# Nanobody design against a PadR family regulator

The target was a PadR family transcriptional regulator from a Candidatus Bathyarchaeota archaeon.

Target sequence: MSENTHSELRRRFVRSFLDLIVLRMLLDEPLWGYRIMSRMMEAYGIKVGPPVIYPLLESLESEGLLECNEIYEGKRKRKVYNTTPLGVEKIKQFADVLGEFSGSV

Starting nanobody, numbered sequentially along the chain: QVQLVESGGGLVQAGGSLRLSCAASGFNVNLLFAWWYRQAPGKEREWVAAINIRIGKIWYADSVKGRFTISRDNAKNTVYLQMNSLKPEDTAVYYCNVLAEIGFLGIGDYWGQGTQVTVSA

Modelled complex:
């Protein structure tokens, strides 16, 4: 019961701030869309599919928060994303907001 | 938590070079990202160079591309700014800004004290 509630709240938090979670993930390692989806399942137990992830990546890139490069894995061409300095500024702002709320709860 | 020690500023003639250092120390320091900013008298503080410490990706402002080089030495938890072909318009207080992990979630934003760079004609 308590474990189920904690897991539900964690999933709601991650889904509500998916953009920031992805920005933070891509600060540590450049990844492509499928690998990001796999990492979301591994880290949070959350299935996030291509209809959610790819529009999000495109949106973040268009805002300048992510950038992408093409790499080759064998003969396959992959778009690999990493968080930009502007994206890190957004992570800083999020951390500030979380700090304001953590003192209240 | 994290303490930043900046060094390397000073007075130099146009065309000269300076190397700025920003050494981070503290318990269990894990640097994620670093910037060099500058602020000239009467102007807004502006970003000049950035580096992702984890993956080594680097960005420069157009005004310094080809003249400035940001780098890191992870063993020393130190970030550098090599400034070549200096111009009088590069005169400013230069600031190191780092993002580091602390605590659980645990992102901390730290600023150096600033170091004056003066480029004489």

Every structure and binding outcome here was computed, and none was measured experimentally.

## CDR1 and CDR2

Against the starting design, the F33->V + N52->S + L99->F variant was predicted to bind more weakly. In the binder's CDR1, F33 had rested on target L27, P85 and V88, and the smaller valine lost P85. In CDR2, serine gave up N52's hydrogen bond to the target L27 backbone. Binder F99 packed on target L27, V88, I91 and K92, more extensively than leucine had, but the combination was dropped.

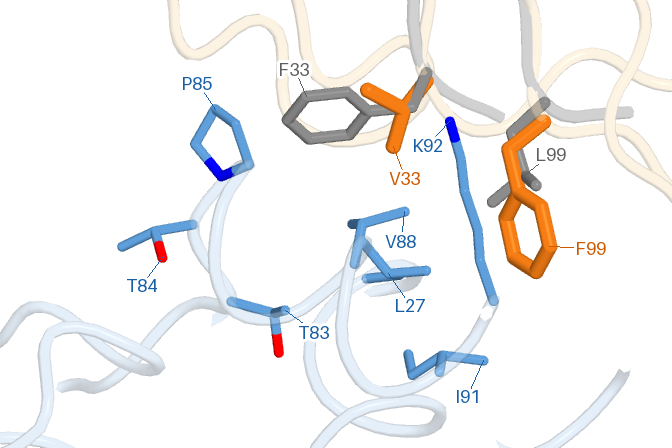
F33->V and L99->F near target L27, P85, V88 and K92, with old side chains gray, new ones orange and target residues blue. The close-ups each come from a single predicted structure, whose polar contacts are dashed; the text counts only contacts that most of the models share.

Consider L32->M + F33->P, which left predicted binding about level. Neither new residue held a steady contact, whereas binder L32 and F33 had both lain against target L27. Elsewhere, binder W47 reached target P85 and binder L105 reached target I21, which may have compensated. The starting design remained the parent.

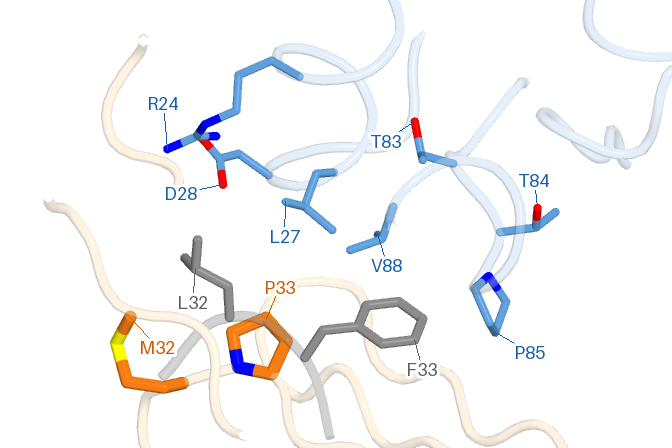
F33->P and L32->M near target L27, P85 and V88.

For W35->F + N52->M + W59->L, the computed call was far worse, and the complex could not be modelled reliably. Binder W35 had covered target V88 and K92, while W59 had packed on target P85 and hydrogen-bonded to target E67. Shrinking both tryptophans plausibly removed too much surface, and neither leucine nor methionine could replace the CDR2 hydrogen bonds.

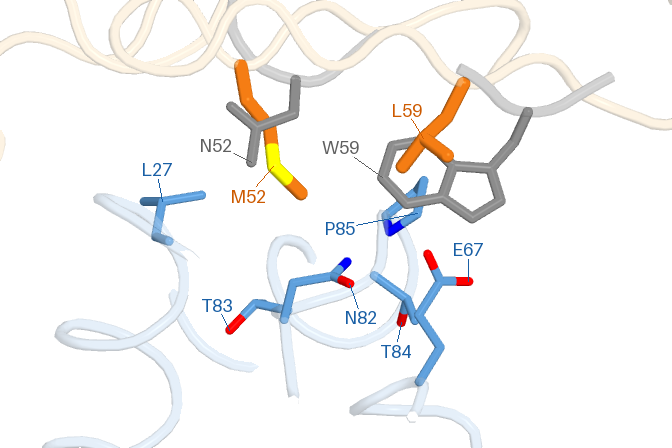
W59->L and N52->M near target L27, E67 and P85.

For the W35->I + A50->E + K57->H variant, expected binding strength shrank sharply, with no dependable binding geometry. Binder A50 had sat against target P85, a nonpolar spot probably ill suited to glutamate. Histidine, being mostly neutral, was an unlikely substitute for K57 in its salt bridge with target E67. The binder also lost the W35 ring, so the cause could not be isolated.

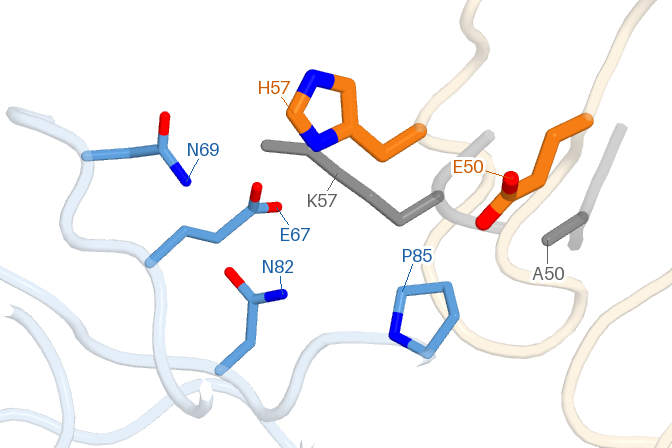
K57->H and A50->E near target E67 and P85.

With N52->T + I58->T, modelled binding was essentially unaffected, and the parent stayed. Binder T52 lost the backbone hydrogen bond and only grazed target L27 and T83, while position 58 had no steady contact in either form. The bond from binder framework Y37 to target E89 also disappeared, suggesting that neither hydrogen bond was essential.

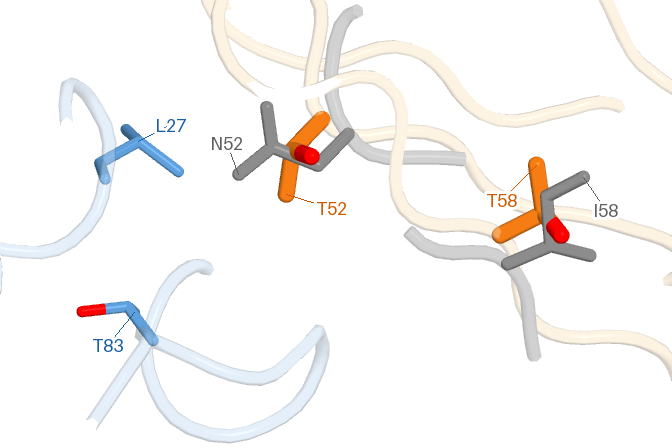
N52->T and I58->T, with target L27 and T83.

After F33->Y + I55->L, predicted affinity was far lower, and no trustworthy placement emerged. Tyrosine added a hydroxyl to the binder ring that had lain on target L27, P85 and V88. Leucine changed the branching of the side chain that had touched target P30. Both mutations looked conservative, and the parent's contacts did not reveal which mattered.

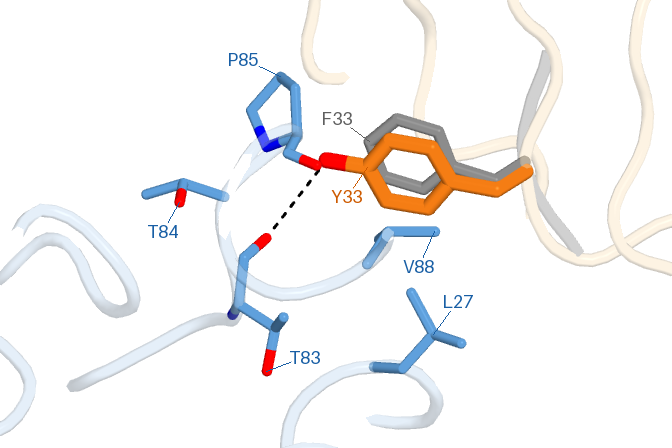
F33->Y near target L27, P85 and V88.

The V29->D + N52->T + K57->G variant was predicted to bind about as well as the parent, and was not kept. Binder position 29 stayed off the interface, T52 again merely brushed the target, and glycine removed the salt bridge to target E67. New packing, including binder I55 on target L27 and binder F104 on target Y44, may have offset the losses.

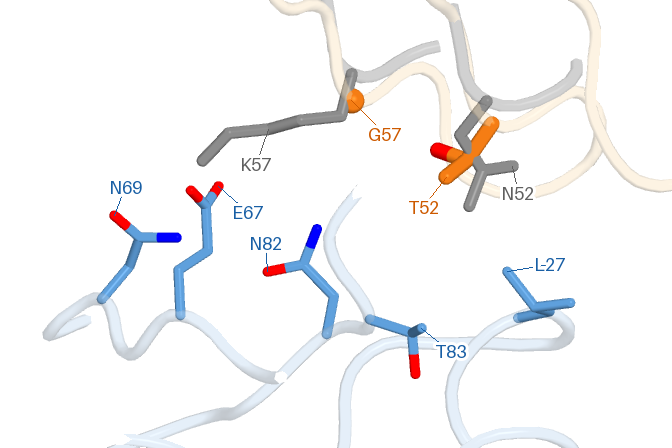
N52->T and K57->G near target L27, E67 and T83.

## The E67 contact and the CDR3 loop

Consider K57->R + I102->L, which improved predicted binding and became the new parent. Binder R57 formed a salt bridge with target E67, as lysine had, and position 102 in CDR3 made no steady contact before or after. Arginine's broad guanidinium group can pair well with a carboxylate, but the contacts did not explain the gain, and neither mutation was tested alone.

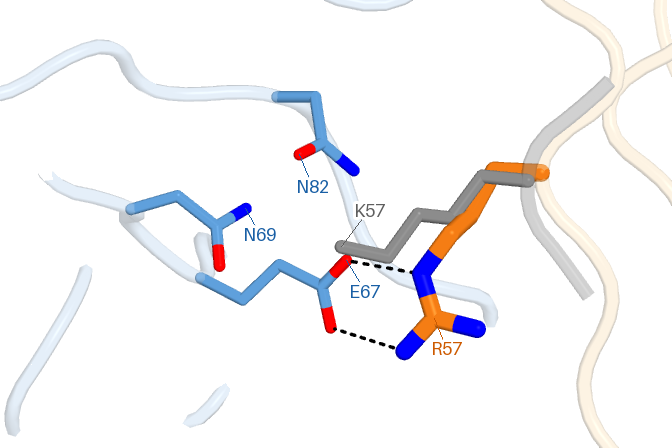
K57->R near target E67, N69 and N82.

For I58->T + G106->T + I107->Y, the computed call was better, and all three mutations were carried forward. Binder I107 had only skimmed target R24, I91 and A95, whereas the larger tyrosine packed against them. An aromatic ring suits a patch where an arginine lies beside nonpolar helix residues. Binder L105 also gained target F94, and neither threonine touched the target steadily. Y107 was the likeliest contributor, although it was not isolated.

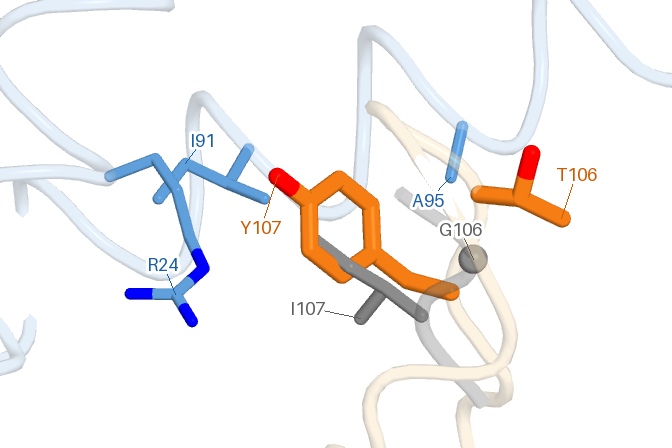
I107->Y and G106->T, with target R24, I91 and A95.

For the I55->S + R57->K + L105->F variant, expected binding strength persisted, and the parent was retained. Binder L105 had touched target F13, I21 and F94. Phenylalanine left F13 but spread over target L20, I21, R24, I91, F94, A95 and L98. Meanwhile, serine surrendered most of binder I55's hold on the target's L27–P30 stretch, and binder W35 and N97 lost target K92. K57 still paired with target E67. The gains and losses may have cancelled.

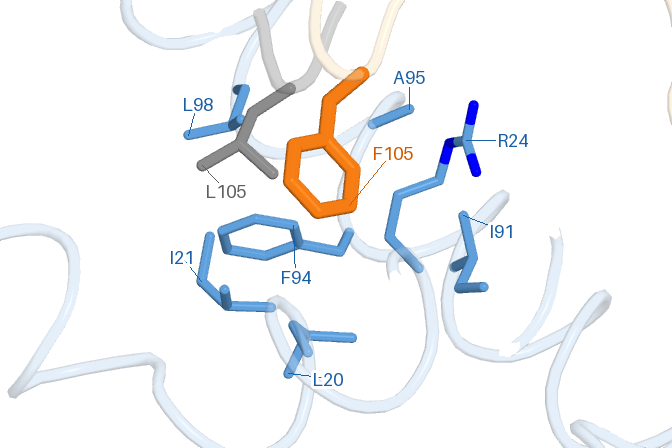
L105->F among target L20, I21, I91, F94 and L98.

With F33->V + F104->P + L105->F, modelled binding suffered. Binder V33 kept only target V88, and proline lost F104's packing on target I21 and Y44. This time F105 merely reproduced leucine's contacts, so it apparently offered little in exchange for the two lost rings.

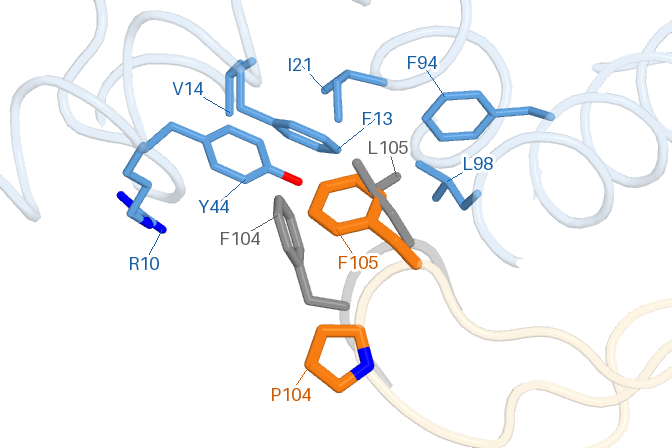
L105->F and F104->P near target F13, I21, Y44 and F94.

After F33->Y + F104->S, predicted affinity was far lower. Binder Y33 preserved phenylalanine's packing and even hydrogen-bonded to the target T83 backbone. Serine abandoned target I21 and Y44, and neighbouring binder L105 lost target F94. A loosened CDR3 could have contributed, but Y33 had also appeared in an earlier large drop and remained suspect.

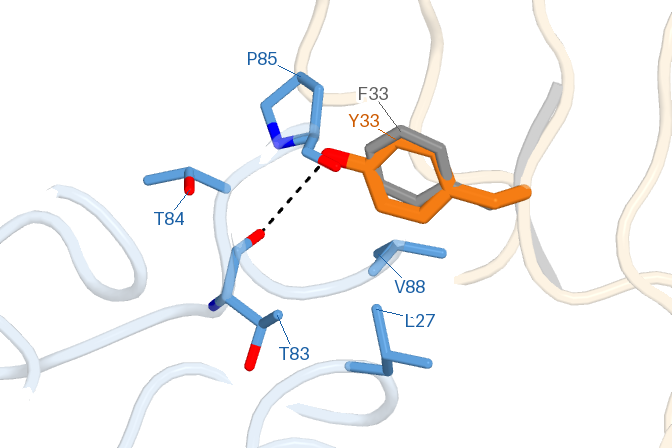
F33->Y near target L27, T83, P85 and V88.

## The L27–P30 stretch and the K92 helix

Against the parent, the N52->Y + R54->M + Y107->W variant was predicted to bind far more weakly. Binder Y52 traded the backbone bond at target L27 for one at L26 and packed on target L27, P30 and N82. M54 touched target E29 in place of arginine's salt bridge with target D28, and W107 matched tyrosine's contacts. Binder I55 lost target D28 and E29, so the bulky Y52 may have displaced CDR2.

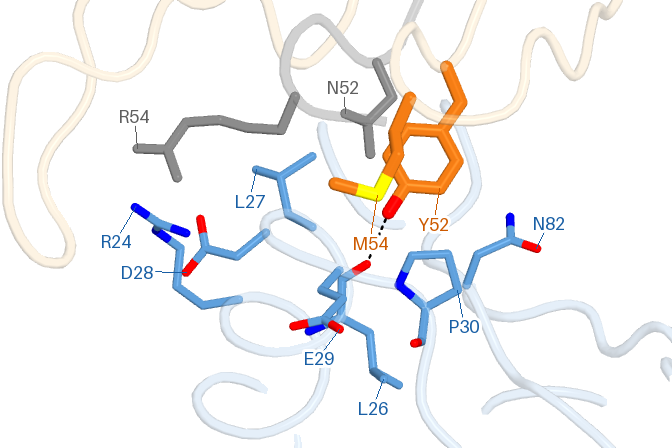
N52->Y and R54->M near target L26, L27, D28, E29 and P30.

Consider W35->R + A50->L + D109->L, which greatly worsened predicted binding and left the binder's position uncertain. Arginine put a positive charge where binder W35 had packed on target V88 and K92, while L109 removed the salt bridge to that same lysine. Leucine at binder position 50 may also have crowded target P85.

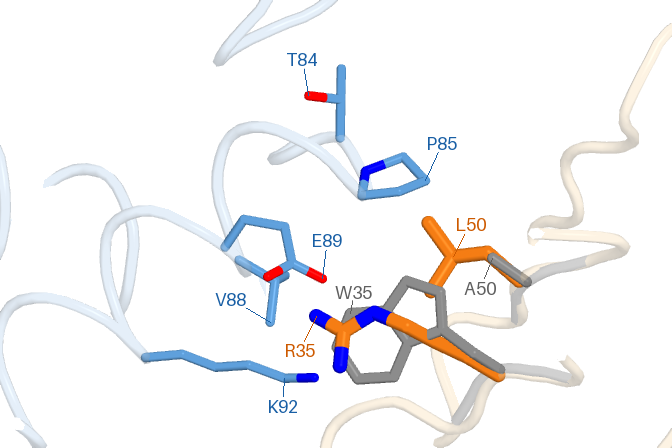
W35->R and A50->L laid onto the earlier design's pose, near target P85, V88 and K92.

For R54->I + D109->V, the computed call was no real difference, and the parent stood. The binder lost its salt bridges to target D28 and K92, but I54 packed on target L27 and D28, and V109 still touched K92. R54 had also sat near the like-charged target R24, so removing it may have relieved some repulsion. Neither bridge appeared indispensable.

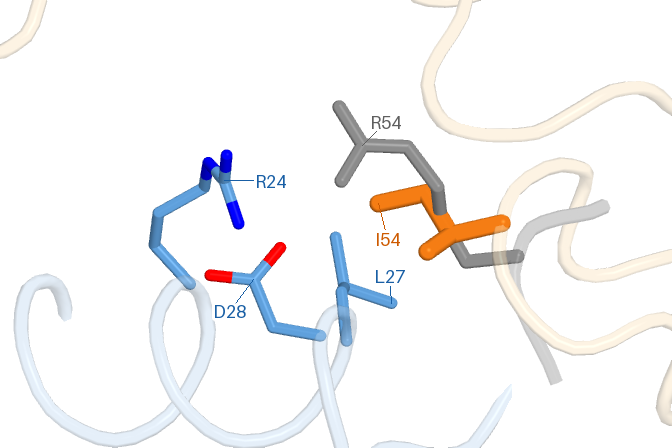
R54->I near target R24, L27 and D28.

For the L31->I + I55->T + G108->A variant, expected binding strength held steady, and the mutations were not adopted. Binder positions 31 and 108 had no steady contact before or after. T55 only brushed target L27, D28 and E29, where isoleucine had packed, suggesting that this loop contact contributed modestly.

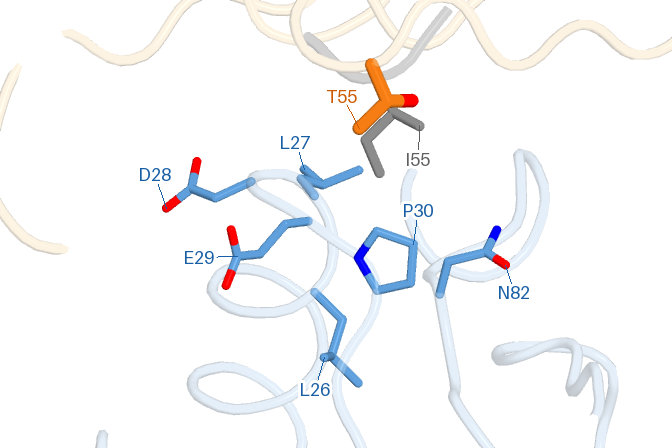
I55->T near target L27, D28, E29 and P30.

## What the target wants from a binder

The best design carried K57->R + I58->T + I102->L + G106->T + I107->Y. It had a confidently modelled interface and was predicted to bind far better than the starting nanobody.

Final sequence: QVQLVESGGGLVQAGGSLRLSCAASGFNVNLLFAWWYRQAPGKEREWVAAINIRIGRTWYADSVKGRFTISRDNAKNTVYLQMNSLKPEDTAVYYCNVLAELGFLTYGDYWGQGTQVTVSA

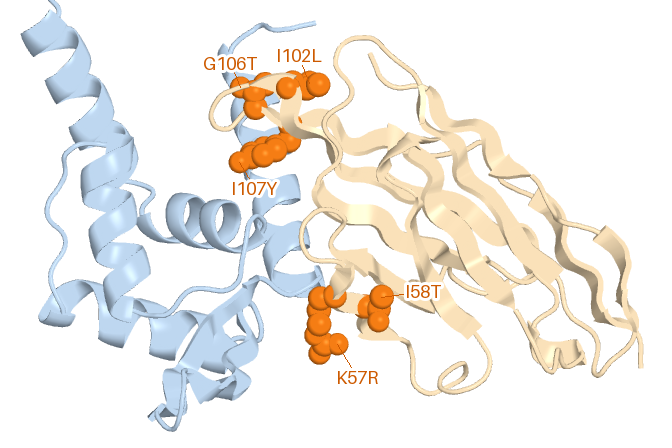
The whole final complex, with the target pale blue, the binder pale orange and side chains that differ from the start as orange spheres.

The predictions favored aromatic and nonpolar cover on two target surfaces, though mutations always came in groups and single-position preferences remain inferences. On target L27, P85, V88 and K92, the favored binder residues were F33, W35 and W59, with a small A50. On the helical surface including target I21, R24, Y44, I91, F94 and A95, they were an aromatic F104, leucine or phenylalanine at 105, and Y107.

Around these, the best design paired binder R57 with target E67, E101 with R24, R54 with D28 and D109 with K92. The bridges from positions 54, 57 and 109 could each be lost in some combination without a predicted penalty, as could the N52 hydrogen bond and much of the I55 packing.

The predictions argued against replacing binder W35, enlarging A50, putting methionine or tyrosine at 52, or giving up the F104 ring. Valine or tyrosine at 33 appeared only in variants predicted to be weaker, although proline was tolerated alongside M32.